Mutations in a minibinder designed against a RidA family protein

The target is a RidA family protein. The site addressed here is a surface of helices and adjoining loops, which a 91-residue minibinder meets with its second and third helices.

Target sequence: MSINRRRQIMAEATYMNPSGIADPSPSGFTAVVKAGNTVYIAGMVAQDENGNVVGAGDAEAQTRQIWHNIGVAVAAAGGSLADIVKTTTYVTGIEHGAAVRKVRGELFPSNPPTSTLLVVSELANPAYVVEIESIAVVG

Starting binder sequence: SIVAERKRQLAEAERLYREAEGEGIEMPRDLQVAKGYAKLAFKIIEEAEKPGTEAARRHARTVAREMRRNLRAFERELRAHRRRERRRQRR

The predicted pose of the binder on its target:
């Protein structure tokens, strides 16, 4: 009994859609899920908190807005960008990779998070050329 | 303007950071990332001025408010870290 409740409590997740980023609930998913010390952050695109596109077609501007959105998301879970340990980046063309690397280098001068970068045919809206999903470890 | 004000705040934060580095103080990862995040926020605000739309101005104001709060926290943490390191160096 007590062991099962301990395991259930440790595995229990907190679901958050913080203010300051676009609310994904109309699209049927959650922006931030914290399970123990691990924070799962939904794939972010370059939208402001009202869902407006920021930097249409501009990979560098989009990557900056995405990291701002991740910063808001991880803060809701009690962390900061310093707690990001893993990223997966989706771009609509290999030419966008340079902007992704530039912004990551500016944010993480030492000990950058792990990275996977993939070229995909399209994202959910053609105005987006970059999407980043991430995982943080807080505490 | 919002851009000019935040530029001055960022410049002051960067100046304090360079002063601490010049004293031989090692900067923890949290302060390194926080500095970069403030700089990233400033670049978003600069870009948001270009369209001149109400949506872009609202976005700029939202990011600027968060940037100001984060810079105040950054400066507070940097000054505290600097005081601790100066005390350690004197011993």
């Amino acid at each position: 009994m007590s062991i099962n409740r301990r395991r259930q409590i440790m595995a229990e997740a907190t679901y958050m859609n913080p203010s300051g980023i676009a609310d994904p609930s109309p699209s049927g998913f959650t922006a931030v899920v914290k399970a123990g010390n691990t924070v799962y952050i939904a794939g972010m695109v370059a939208q402001d908190e009202n869902g407006n596109v920021v930097g249409a077609g501009d990979a560098e501007a989009q990557t900056r807005q995405i990291w701002h959105n991740i910063g808001v998301a991880v803060a809701a879970a009690g962390g900061s960008l310093a707690d990001i340990v893993k990223t997966t980046t989706y771009v609509t063309g290999i030419e966008h990779g340079a902007a992704v690397r530039k912004v990551r280098g500016e944010l993480f001068p030492s000990n950058p998070p792990t990275s996977t970068l993939l070229v995909v045919s399209e994202l959910a809206n053609p105005a987006y050329v970059v999407e980043i999903e991430s995982i943080a470890v807080v505490g | 303007s919002i851009v000019a004000e935040r530029k001055r705040q960022l410049a002051e934060a960067e100046r304090l950071y360079r002063e601490a580095e010049g004293e031989g103080i090692e900067m923890p990862r949290d302060l390194q990332v926080a500095k970069g995040y403030a700089k990233l926020a400033f670049k978003i605000i600069e870009e948001a001025e270009k369209p001149g739309t109400e949506a872009a101005r609202r976005h700029a104001r939202t990011v600027a408010r968060e940037m100001r709060r984060n810079l105040r926290a950054f400066e507070r943490e940097l000054r505290a870290h600097r005081r601790r390191e100066r005390r350690r160096q004197r011993r």

All structures and outcomes below come from a structural model, so they are plausible predictions that no measurement has confirmed.

At the start, the binder's second helix runs from target residues A82 and F108 past L107 to R64 and H68, while its third helix lies near target D48, Q65 and H68. Mutations always refer to the binder, and each variant is made from and compared with the best design so far.

The first variant is G36A+T62S. Binder G36 only grazes target E106 and L107, and T62 sits at the edge of contact with target E49. The pair is expected to help and becomes the best design so far. A36 packs against L107 and S62 hydrogen-bonds to E49, although binder Q32 and E66 lose their hydrogen bonds to target S110 and H68. The added methyl group may fill a small gap and steady the helix, but either mutation could account for the gain.

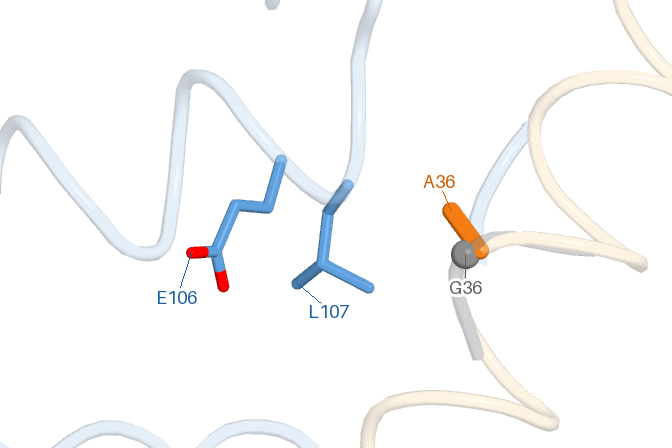
G36A beside target E106 and L107, with the old side chain in gray, the new one in orange and target residues in blue. Each close-up shows one of several predicted models, with close polar atoms joined by dashes; the text counts only contacts that most of the models share.

I44L+H59R alters I44, which rests on target R64 and H68, and H59, which lies against target D48 and V54 and hydrogen-bonds to Q65. The result is a large predicted loss, with no reliable placement of the binder. Leucine branches differently from isoleucine and arginine is much longer than histidine, so either may fit poorly.

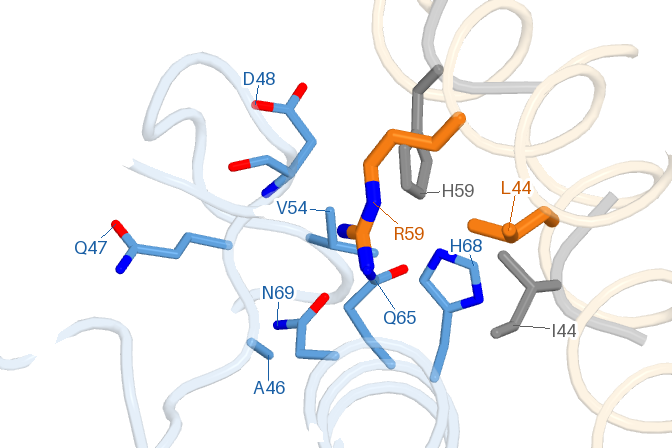
I44L and H59R near target D48, V54, Q65 and H68.

In R29I+A55E, the original R29 hydrogen-bonds to the backbone of target A82, S110 and N111, while A55 brushes target D48 and N52. This variant is expected to be a much weaker binder, and its position on the target is uncertain. An isoleucine side chain cannot donate hydrogen bonds, and a glutamate near D48 may be repelled.

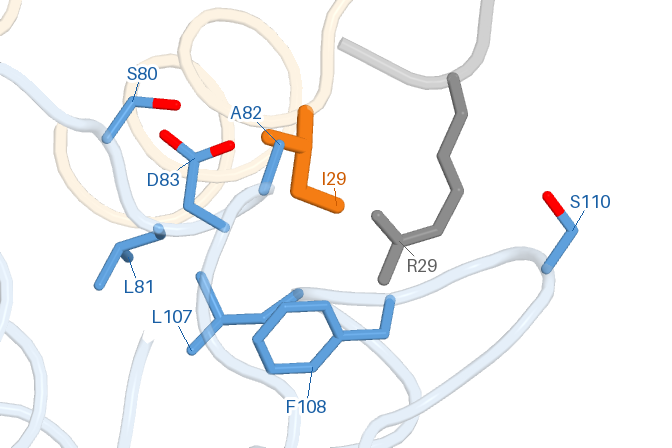
R29I near target A82, D83, F108 and S110.

Y37N+E47V replaces a tyrosine that hydrogen-bonds to the backbone of target H68 and packs against H68, G71 and L81, along with a glutamate that has no lasting target contact. The mutations are expected to hurt badly, and no dependable complex emerges. Asparagine is probably too short to cover the surface that the ring occupies.

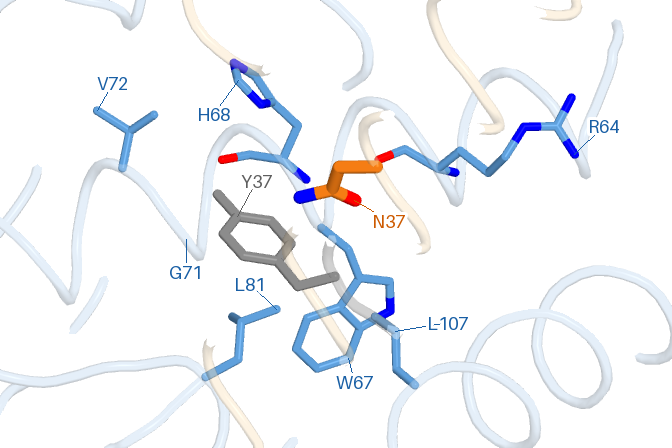
Y37N near target H68, G71 and L81.

L40M+I44S changes neighboring hydrophobic residues: both touch target R64 and H68, and L40 also meets target L107. A large loss is predicted. M40 retains R64 and L107 but trades H68 for target W67, S44 only skims R64, and binder K43 stops packing on R64. Binder R29 gains packing on target A82, but the thinner cover over R64 and H68 probably matters more.

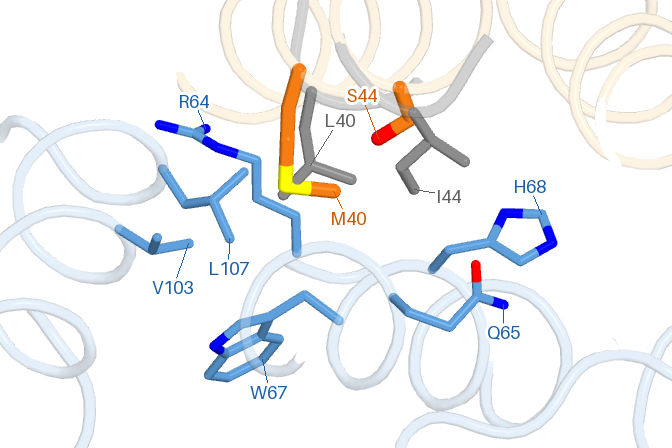
L40M and I44S with target R64, W67, H68 and L107.

E47N+R58E involves E47, which stays largely clear of the target, and R58, which grazes target N50. Predicted binding is essentially unchanged, and the mutations are not kept. N47 lightly touches target A61, E58 still grazes N50, and binder Q32 regains its hydrogen bond to target S110. Both positions appear peripheral, and the tolerance at 47 points toward Y37N as the likelier cause of the Y37N+E47V loss.

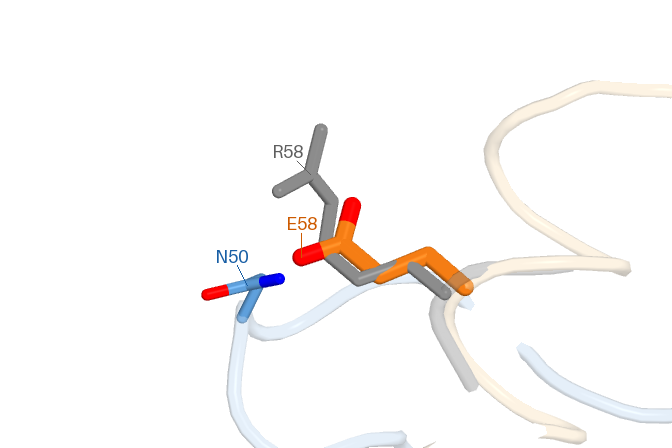
R58E beside target N50.

Y37I+L40A removes the tyrosine lying on target H68, G71 and L81 and the leucine lying on target R64, H68 and L107. The expected outcome is a far weaker binder, which the model cannot place with confidence. Both replacements are hydrophobic but smaller, suggesting that this patch needs adequate reach and volume as well as nonpolar character.

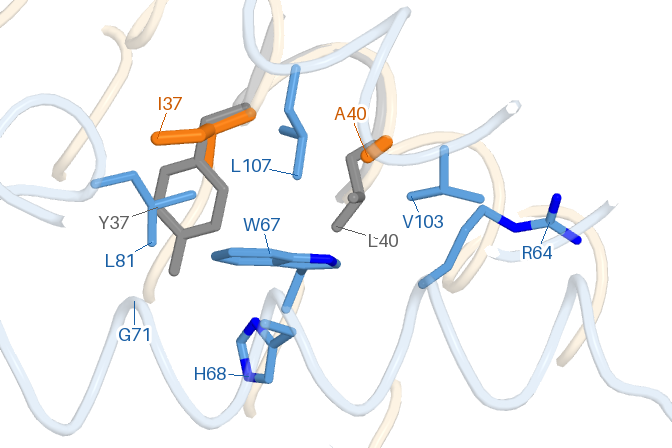
Y37I and L40A near target R64, H68, G71, L81 and L107.

A38L+H59N combines A38, which makes no persistent target contact, with H59, the residue against target D48, V54 and Q65. This is a predicted gain, and both mutations are carried forward in the new best design so far. N59 gives up V54 but keeps the packing on D48 and the hydrogen bond to Q65, while L38 stays off the interface. A compact amide may suit this polar spot, or the leucine may stabilize the binder itself; the contacts do not settle which.

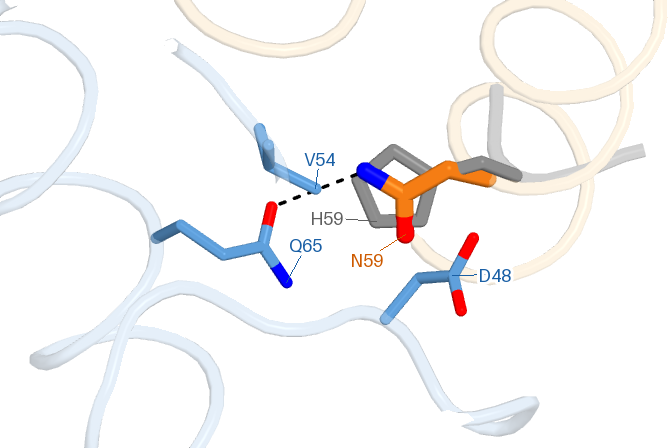
H59N with target D48, V54 and Q65.

R29K+Q32K substitutes lysine for R29, with its backbone hydrogen bonds to target A82, S110 and N111, and for Q32, now only lightly touching target P109 and S110. The pair is expected to hurt substantially. K29 merely brushes A82, K32 has no stable contact, and binder D30 and I44 lose their packing on target A82 and H68, respectively. Positive charge alone seems insufficient at 29, where arginine's branched tip can bridge several backbone oxygens.

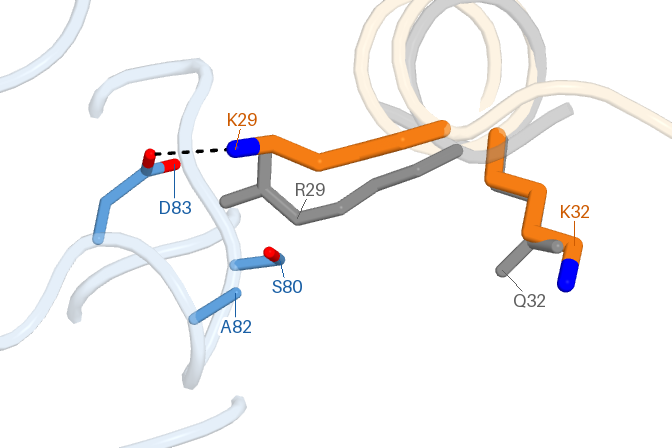
R29K and Q32K near target S80, A82 and D83.

A36K+L40K targets the alanine on target L107 and the leucine spanning target R64, H68 and L107. The model predicts a large loss and gives no trustworthy arrangement of the two proteins. Long charged side chains probably fit badly against L107, and K40 may also be repelled by R64.

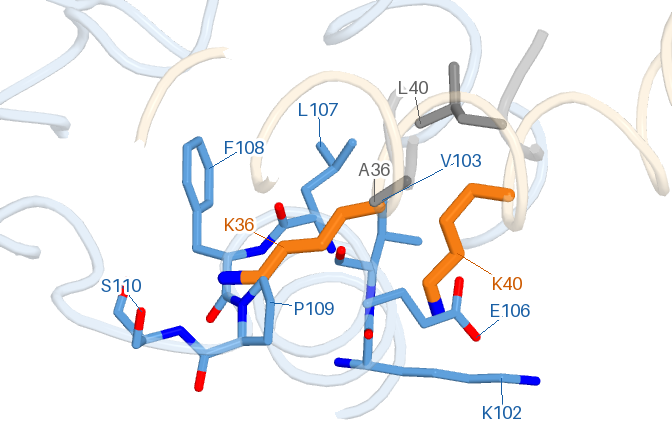
A36K and L40K near target V103, E106 and L107.

In K43R+E66H, the original K43 forms a salt bridge with target E106 and packs against the like-charged R64, while E66 rests on target H68 and V72. A much weaker binder is expected. H66 keeps the same packing partners, but R43 stays beside R64 without the salt bridge. Binder Y37 also shifts, exchanging its backbone hydrogen bond for another to H68 and leaving target G71, and binder D30 leaves target A82. Uncompensated repulsion and the displaced tyrosine may both contribute.

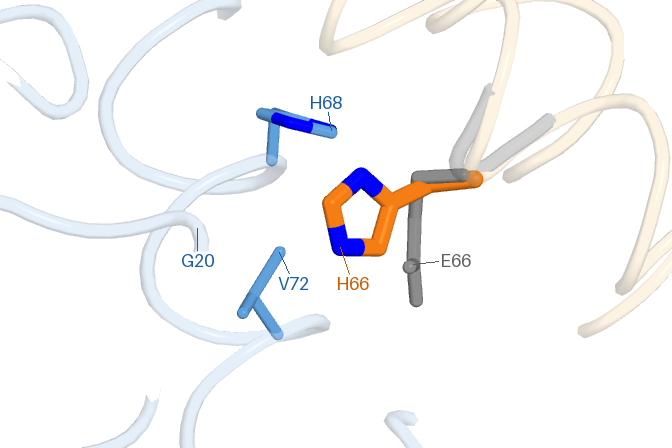
E66H with target G20, H68 and V72.

A36T+N59S changes A36, packed on target L107, and N59, which touches target D48 and hydrogen-bonds to Q65. These modest substitutions are expected to hurt greatly, leaving the binding mode unresolved. Branched threonine may crowd L107 and is less favorable in a helix, while serine may fall short of Q65.

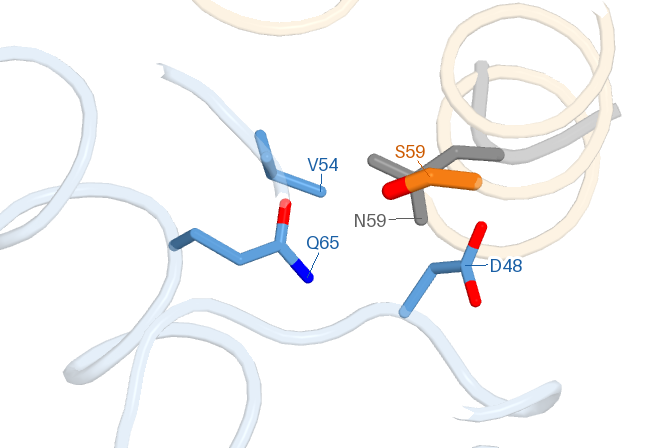
N59S near target D48, V54 and Q65.

Y37E+F42L replaces Y37, bonded to the backbone of target H68 and packed on G71 and L81, and F42, which has no regular target contact. The predicted loss is large. E37 retains only L81, L42 remains away from the target, and binder D30 loses target A82. As with asparagine and isoleucine, the missing ring and hydroxyl are a likely cause, although F42L could also disturb the binder's fold.

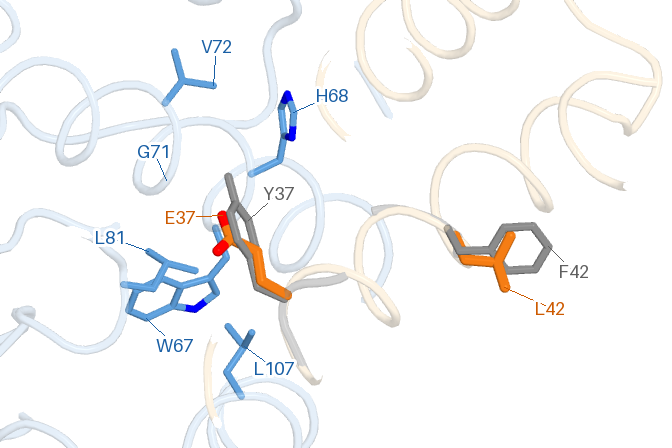
Y37E and F42L, shown with target H68, G71 and L81.

V33G+K43D alters V33, which nestles against target L81, A82 and F108, and K43, which lies between target R64 and E106. The variant is expected to bind far more weakly. G33 only grazes target L107, binder R29 loses its bond to the target S110 backbone, and binder D30 again leaves A82. D43 forms a salt bridge with R64 but now faces a like charge in E106. The reversal thus exchanges one repulsion for another, while glycine probably leaves a hydrophobic hollow empty.

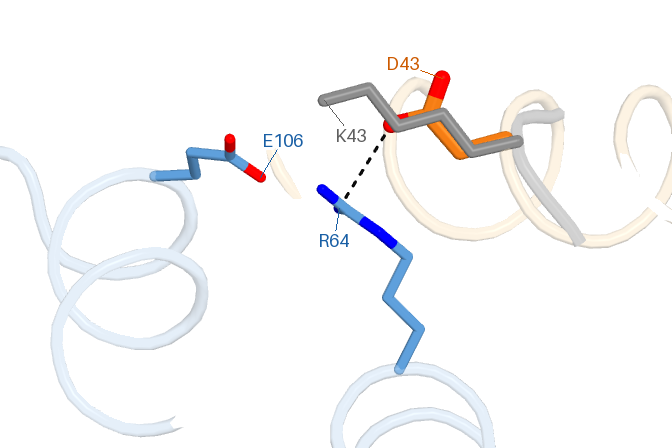
K43D with target R64 and E106.

A55S+N59R involves A55, at the fringe of target D48 and N52, and N59, on target D48 and Q65. Here a large loss is predicted. S55 makes the same faint contacts, and R59 packs on D48 and V54 without a hydrogen bond to Q65. Binder D30 and E66 also lose their packing on target A82 and H68. Together with I44L+H59R, this suggests that the bond to Q65 matters more than a positive charge near D48.

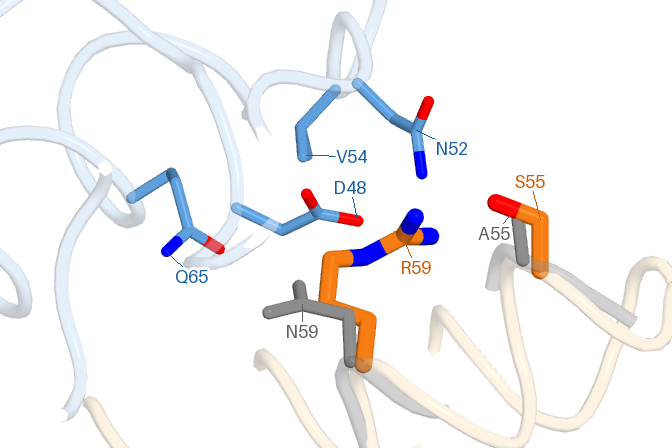
A55S and N59R with target D48, N52, V54 and Q65.

L40F+E66K changes the leucine on target R64, H68 and L107 and the glutamate on target H68 and V72. It is expected to hurt severely, and the model finds no convincing docked position. Phenylalanine may be too bulky for the space leucine fills, though the charge reversal at 66 may share responsibility.

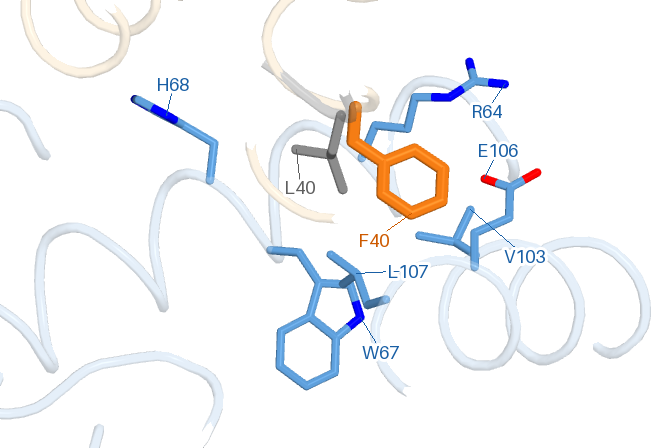
L40F near target R64, W67, H68 and L107.

The best design overall carries G36A+A38L+H59N+T62S. It is expected to be a stronger binder than the starting design, and its interface is modelled with confidence.

Final binder sequence: SIVAERKRQLAEAERLYREAEGEGIEMPRDLQVAKAYLKLAFKIIEEAEKPGTEAARRNARSVAREMRRNLRAFERELRAHRRRERRRQRR

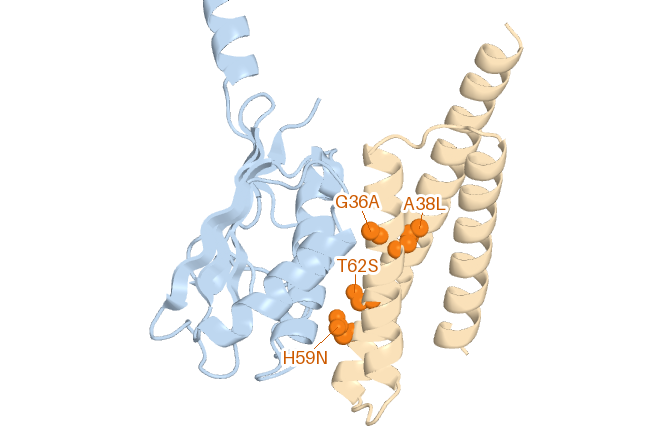
The final complex, with the target in pale blue, the binder in pale orange and side chains that differ from the start as orange spheres.

Because the mutations come in pairs, preferences at single positions remain inferences. The predictions favor a closely fitted hydrophobic strip on the binder's second helix: valine at 33 against target L81, A82 and F108, a small alanine at 36 against L107, and leucine at 40 and isoleucine at 44 over R64 and H68. Tyrosine at 37 adds both packing and a hydrogen bond to the target H68 backbone.

Around this strip, the predictions favor arginine at binder position 29 for the backbone of target A82, S110 and N111, and lysine at 43 for target E106. On the third helix they favor asparagine at 59 for target Q65 and serine at 62 for target E49, with V63 and E66 retained against target H68. Binder positions 47 and 58 appear tolerant, and leucine at 38 accompanies a predicted gain without a steady target contact. The changes to avoid are shrinking, enlarging or charging the hydrophobic strip, placing arginine or serine at 59, and assuming that lysine and arginine are interchangeable at 29 or 43.